User: The target is stringent starvation protein B from Campylobacteraceae.

Target sequence: MNILKDSVFCDLMKNHAKECLEYLLERNRGFNIVVNLKNVKFNPELPKEISDNFSNLIMFELGNYTLESAFLEDGFLIFEAGFGNENFASTLSVPLSDIIQINLKNQPIFINLSIQEKKDNEEDKRAKSKKIFSSK

Starting minibinder: STRAEREAEFNAIAAHVEYVLDLLEKIDKTDEAKQFIAMSRATLAQLKAIFGGTDDPDVQEVAIIQVTVLRIFVKHFAKKKHPKRAPEFN

The two are predicted to dock like this:
């Protein structure tokens, strides 16, 4: 049995991320996250010119306004950020299972070591982002 | 993916991390940068040991994800410290 794919281990990692985020948000502590964008929702959707530049893994810096907007909701981290030259505002819904790393002051304080099963893998052939883009 | 493809991907990302850290070390002599470089090099060495020490493709893929995250982190630190030189870290 591959422990890294085990659903109990995957849930352990998800719950650990939740506890780290609860700690940081309760204390109004700024942090960075690295996320897998595969299951992230943007509301409103980003203009294609912006989203076409995204890679599979993106860092978000949560400080000031973005941090103040952030909260946890039923397995999601929710926050608002601005994107592109026009500072296009969108609210992100990030599944906790897609948070790969949480960093505080250049130190990783959480790393998700589990391997997420690709549930819709039969059609995962649709093009994936090959770009890296950091937004603040 | 094949083992050869995973190995090539890991090595390319690792080489990029090394390049950014080497450049950062040349241009920034602050204690903050030295400490960050030392920690990043230690992390990279651990990831190389993990990747090279296993035949399990799932563990190799985790190592690839983690070295990709390290590259993101290292580039972010370097670009934040030296914004006028940001294109050099790409």

Reply: All structures and binding outcomes here are computed predictions, not measurements.

User: Is a binder with Phe36Lys, Val62Thr and Phe73Tyr predicted to bind better?

Reply: No, it is predicted comparable, so the parent stays. In helix 2, Lys36 keeps phenylalanine's contact with target Asn106. In helix 3, Thr62 loosens its hold on target Ile115, while Tyr73 leaves target Asn106, keeps Asn103 and reaches Asn32, Val34 and Met59. Gains and losses may cancel.

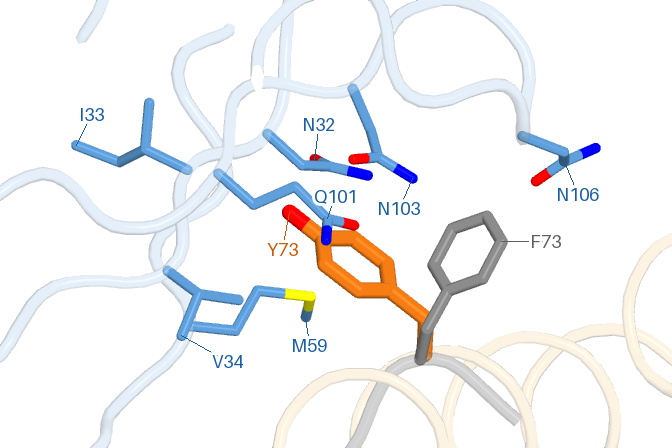
Phe73Tyr near target Val34, Met59 and Asn103, with the old side chain gray, the new one orange and target residues blue. Only one of the repeated predictions is pictured each time, with dashes for its possible hydrogen bonds; a bond that most other predictions lack is treated as absent in the text.

User: Estimate whether Lys80Ser improves, impairs or maintains binding.

Reply: It likely impairs it. Lys80, in helix 3, forms a salt bridge with target Glu61. Serine is too short and uncharged to replace that, and the variant has no reliable placement on the target.

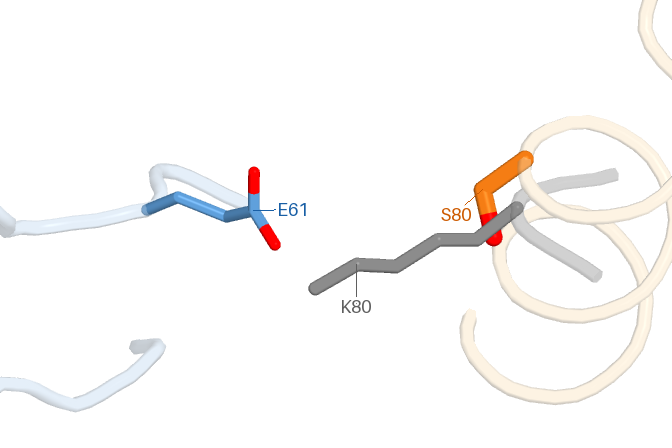
Lys80Ser with target Glu61.

User: Does Met39Leu weaken binding?

Reply: No, predicted binding looks unaffected. Met39, in helix 2, grazes target Asn106 and Gln107, and leucine grazes only Gln107. Exchanging greasy side chains beside this polar loop seems to matter little.

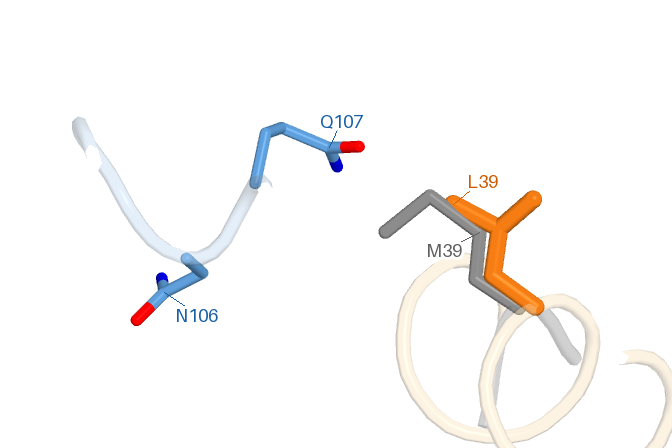
Met39Leu with target Asn106 and Gln107.

User: Is Val62Glu predicted to be the better binder?

Reply: No, predicted worse. Val62 rests against target Ile115, and with glutamate the binding mode becomes uncertain. A charge probably suits this hydrophobic spot poorly.

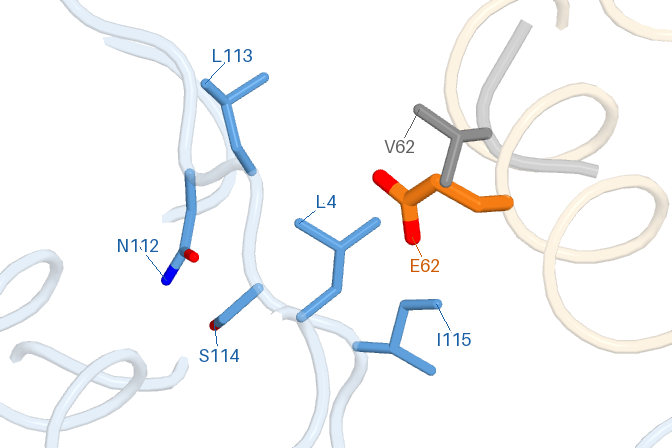
Val62Glu near target Leu113 and Ile115.

User: How would you expect Phe73Met to affect binding?

Reply: It likely improves it greatly, and this variant becomes the parent. Met73 meets target Asn103 and Asn106 just as phenylalanine does, so its partners alone don't explain the gain. A slim, flexible chain may settle between them more easily than a rigid ring.

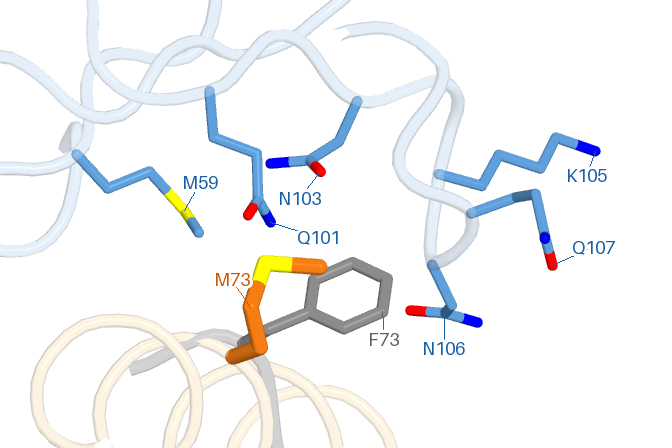
Phe73Met near target Asn103 and Asn106.

User: Does Ile72Val weaken binding?

Reply: Yes, it is predicted to. In the parent, Ile72 of helix 3 nestles among target Val34, Leu57, Met59 and Ile132. Valine, a methylene smaller, keeps only Met59 and probably leaves this hydrophobic patch underfilled.

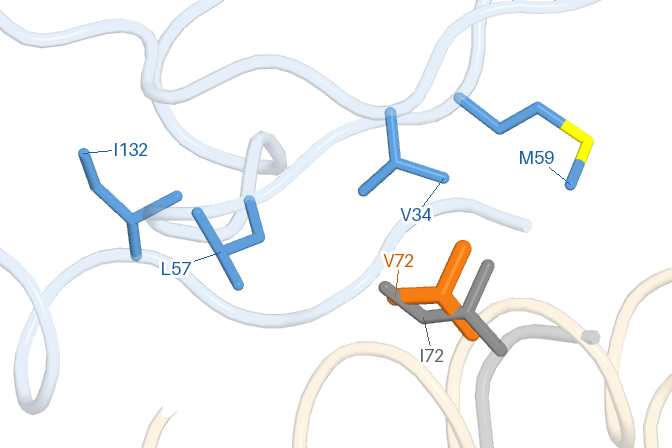
Ile72Val with target Val34, Leu57, Met59 and Ile132.

User: Is Ile72Trp predicted to bind better than the parent?

Reply: No, predicted far worse. Isoleucine's snug contacts give way to a complex with no dependable arrangement. Tryptophan is hydrophobic but presumably too bulky, so size seems to matter in both directions.

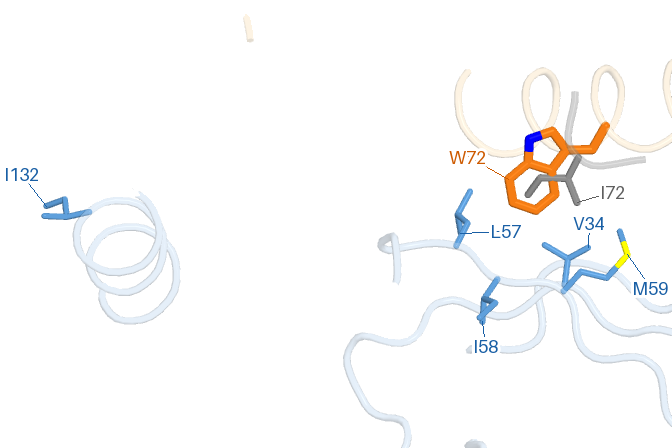
Ile72Trp near target Val34, Leu57, Met59 and Ile132.

User: Estimate the effect of Val62Ile.

Reply: It likely maintains binding, and valine stays. Both side chains lie against target Ile115 and offer a branched hydrocarbon surface, so the extra carbon apparently adds little.

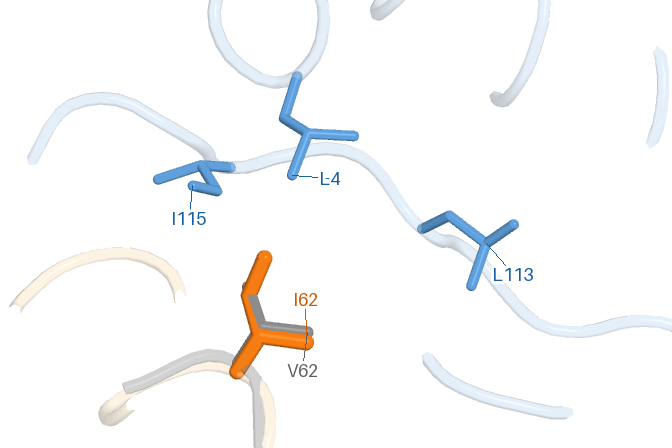
Val62Ile near target Leu113 and Ile115.

User: Does Gln66Thr weaken binding?

Reply: Yes, in the predictions it does. Gln66, in helix 3, brushes target Ile100, Gln101, Ile111, Asn112 and Leu113. The shorter threonine has no lasting contact, suggesting that reach matters here.

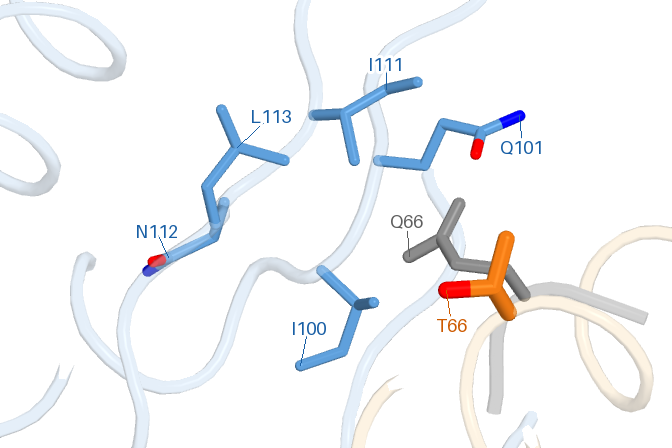
Gln66Thr near target Ile100, Gln101, Ile111 and Leu113.

User: Is Asp58Gly predicted to be an improvement?

Reply: No, predicted worse. Asp58, early in helix 3, hydrogen bonds to target Asn2, forms a salt bridge with Lys5 and leans on Ile115. Glycine only skims Ile115. Losing those polar links is the likely cost, and glycine may also loosen the helix.

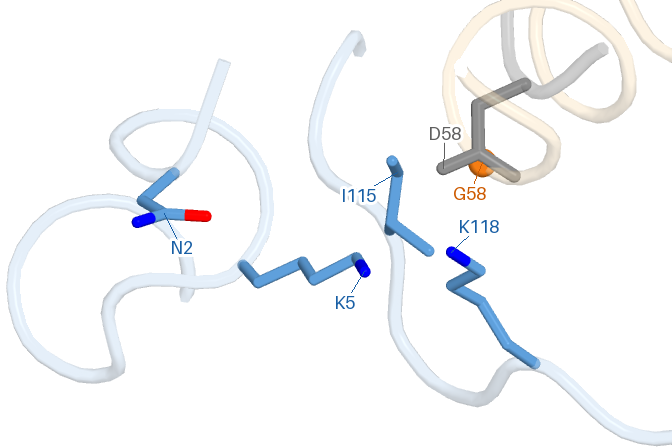
Asp58Gly near target Asn2, Lys5 and Ile115.

User: Estimate whether Pro87Asp improves, impairs or maintains binding.

Reply: It likely impairs it severely. Neither residue at this position in the binder's tail holds a target contact, yet binder Ile72 loses target Val34. The effect seems indirect, perhaps through losing proline's backbone rigidity or adding a charge.

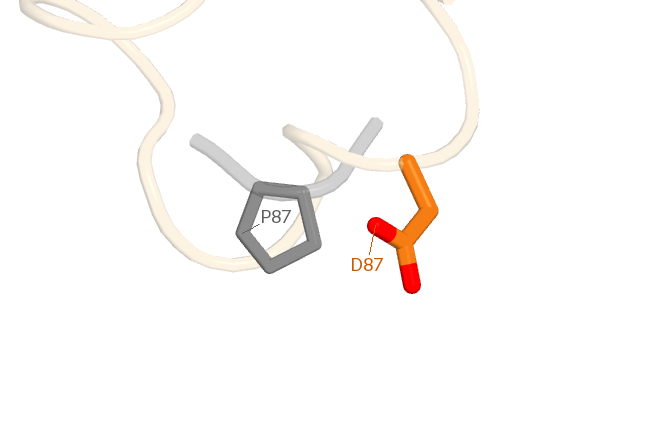
Pro87Asp, with no target residue close enough to draw.

User: Do Asp58Glu, Phe77Ser and Lys80Glu together weaken binding?

Reply: Yes, by a large predicted margin, and the docking becomes uncertain. In the parent's helix 3, Asp58 engages target Asn2, Lys5 and Ile115, Phe77 covers target Asn106, and Lys80 lightly meets target Glu61. The mutations lengthen an acid, remove a ring and put like charges near each other. Any could contribute.

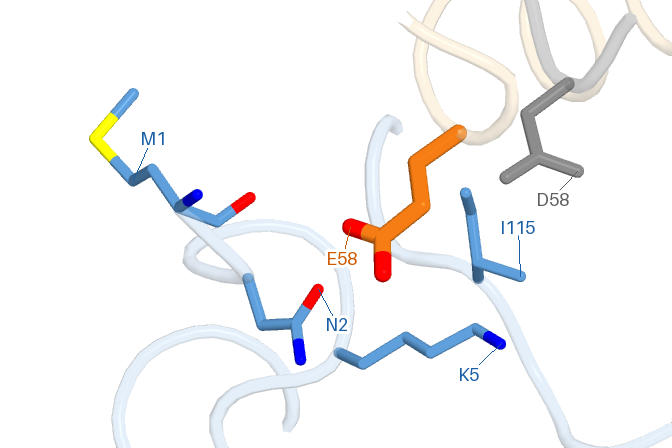
Asp58Glu near target Asn2, Lys5 and Ile115.

User: Is Ala45Lys predicted to bind better?

Reply: No, predicted comparable, so it is left out. Neither side chain at this helix 2 position engages the target, which probably explains why a long, charged residue is tolerated.

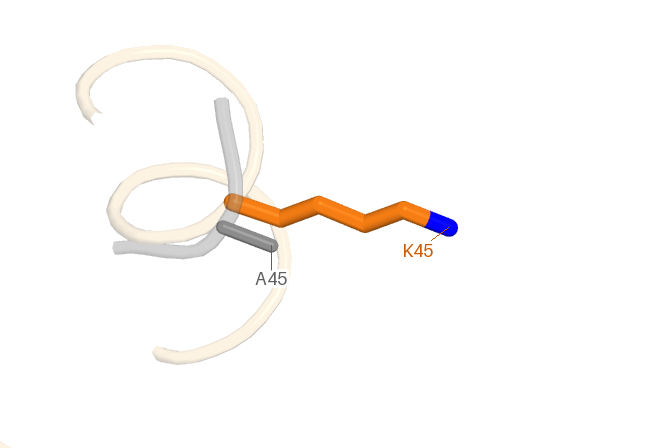
Ala45Lys, with no target residue within drawing range.

User: What is your estimate for Asp56Thr?

Reply: It likely impairs binding. Neither residue, in the loop before helix 3, keeps a target contact, but the binder shifts on the target. Aspartate may help shape the start of that helix, though the contacts don't establish a cause.

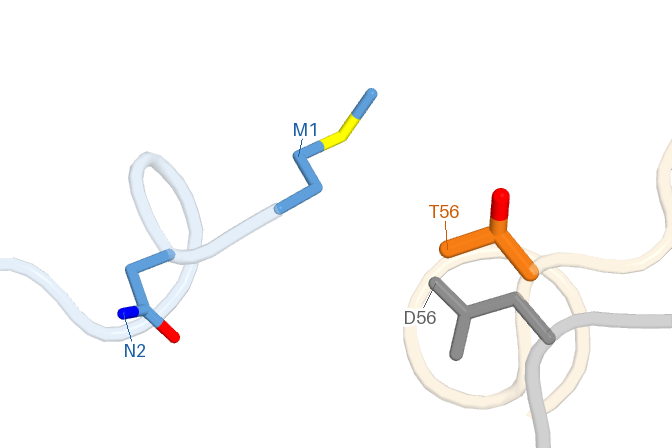
Asp56Thr with target Met1 and Asn2.

User: Does combining Asp56Thr, Ile72Phe and Phe77Ser weaken binding?

Reply: Yes, it is predicted to weaken greatly, leaving no trustworthy placement. Phe72 may crowd the patch that isoleucine fills, and Ser77 lacks the ring that covers target Asn106. Asp56Thr is unfavorable alone, and the shares of the other two cannot be separated.

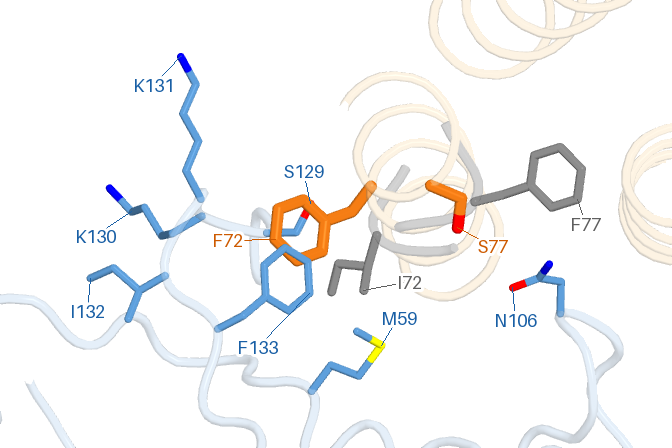
Ile72Phe and Phe77Ser near target Met59, Asn106 and Ile132.

User: Is a variant with Asp56Thr, Val62Phe and Ile65Leu predicted to be better?

Reply: No, predicted far worse. Phe62 adds target Leu113 to Ile115, and Leu65 in helix 3 presses on target Leu57 and Ile100, which isoleucine only grazes. Thr56 still has no partner. However, binder Asp58 loses its hydrogen bond to target Asn2 and its contact with Ile115. Added bulk may displace that anchor, though Asp56Thr could also be responsible.

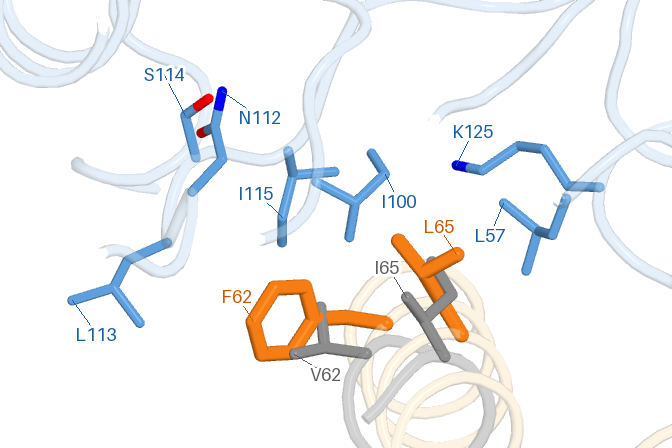
Val62Phe and Ile65Leu near target Leu57, Ile100, Leu113 and Ile115.

User: Estimate how Met39Gln changes binding.

Reply: It likely improves it, giving a new parent. Methionine only skims target Gln107, whereas glutamine hydrogen bonds to it. An amide of similar length can answer this polar loop as neither methionine nor leucine can, which plausibly explains the gain.

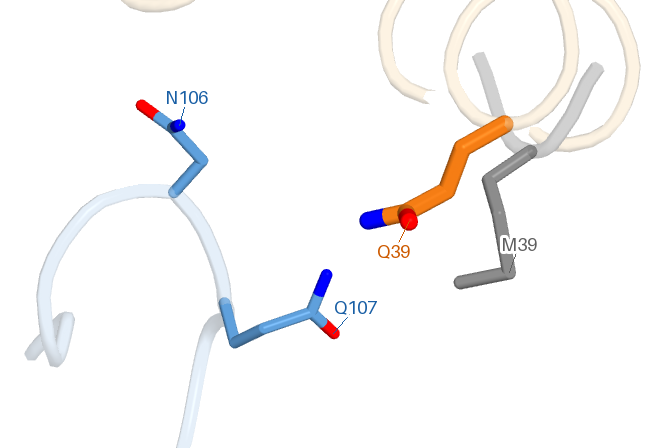
Met39Gln with target Asn106 and Gln107.

User: Do Gln66Arg, Val69Thr and Lys81Arg together weaken binding?

Reply: No, they are predicted to strengthen it, and all three, in helix 3, are carried forward. Arg66 still brushes target Ile111 and Leu113 but loses glutamine's other light contacts. Thr69 keeps valine's contacts with target Val34 and Gln101, and its hydroxyl may suit that partly polar site. Position 81 stays unengaged. The contacts don't explain the gain, and no single mutation can be credited.

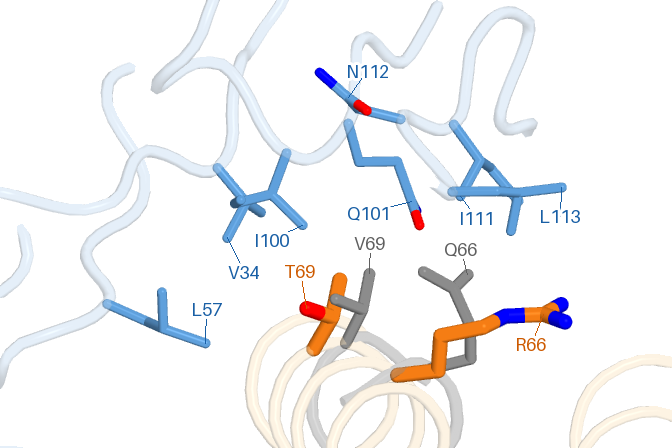
Val69Thr and Gln66Arg near target Val34, Gln101, Ile111 and Leu113.

User: Is Arg71Gln predicted to be the better binder?

Reply: No, predicted comparable, so the parent stays. Arg71, in helix 3, grazes target Lys130, while glutamine has no steady partner. Binder Met73 gains contact with target Met59, but neither change appears to count for much.

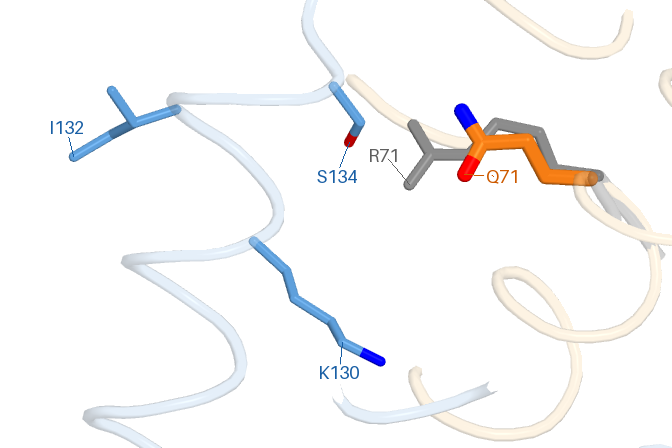
Arg71Gln near target Lys130 and Ile132.

User: Which design is best overall?

Reply: The one carrying Met39Gln, Gln66Arg, Val69Thr, Phe73Met and Lys81Arg. It is predicted to bind far better than the start, with a confidently modelled interface.

Final sequence: STRAEREAEFNAIAAHVEYVLDLLEKIDKTDEAKQFIAQSRATLAQLKAIFGGTDDPDVQEVAIIRVTTLRIMVKHFAKKRHPKRAPEFN

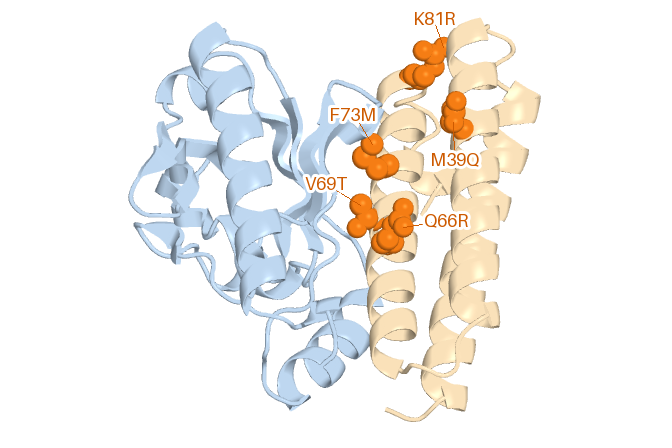
The whole final complex, with the target pale blue, the binder pale orange and side chains that differ from the start as orange spheres.

User: What does this target want from a binder?

Reply: The predictions favor an interface carried by helix 3, with a closely fitted hydrophobic center. Binder Ile72 fills the patch of target Val34, Leu57, Met59 and Ile132, flanked by Thr68 on target Leu57 and Thr69 on target Val34 and Gln101. Position 62 suits valine or isoleucine against target Ile115, and position 66 seems to need a long side chain.

Polar anchors hold both ends: binder Asp58 pairs with target Asn2 and Lys5, and binder His76 and Lys80 with target Glu61. Flexible Met73, against target Asn103 and Asn106, gives the largest predicted gain, and binder Phe36 and Phe77 also cover Asn106. Glutamine is favored at 39, although its hydrogen bond is not among the final design's main contacts.

The predictions argue against shrinking or greatly enlarging residue 72, putting an acid at 62, and stripping the charges at 58 or 80. They also favor keeping binder Asp56 and Pro87, which matter despite having no steady contact with the target.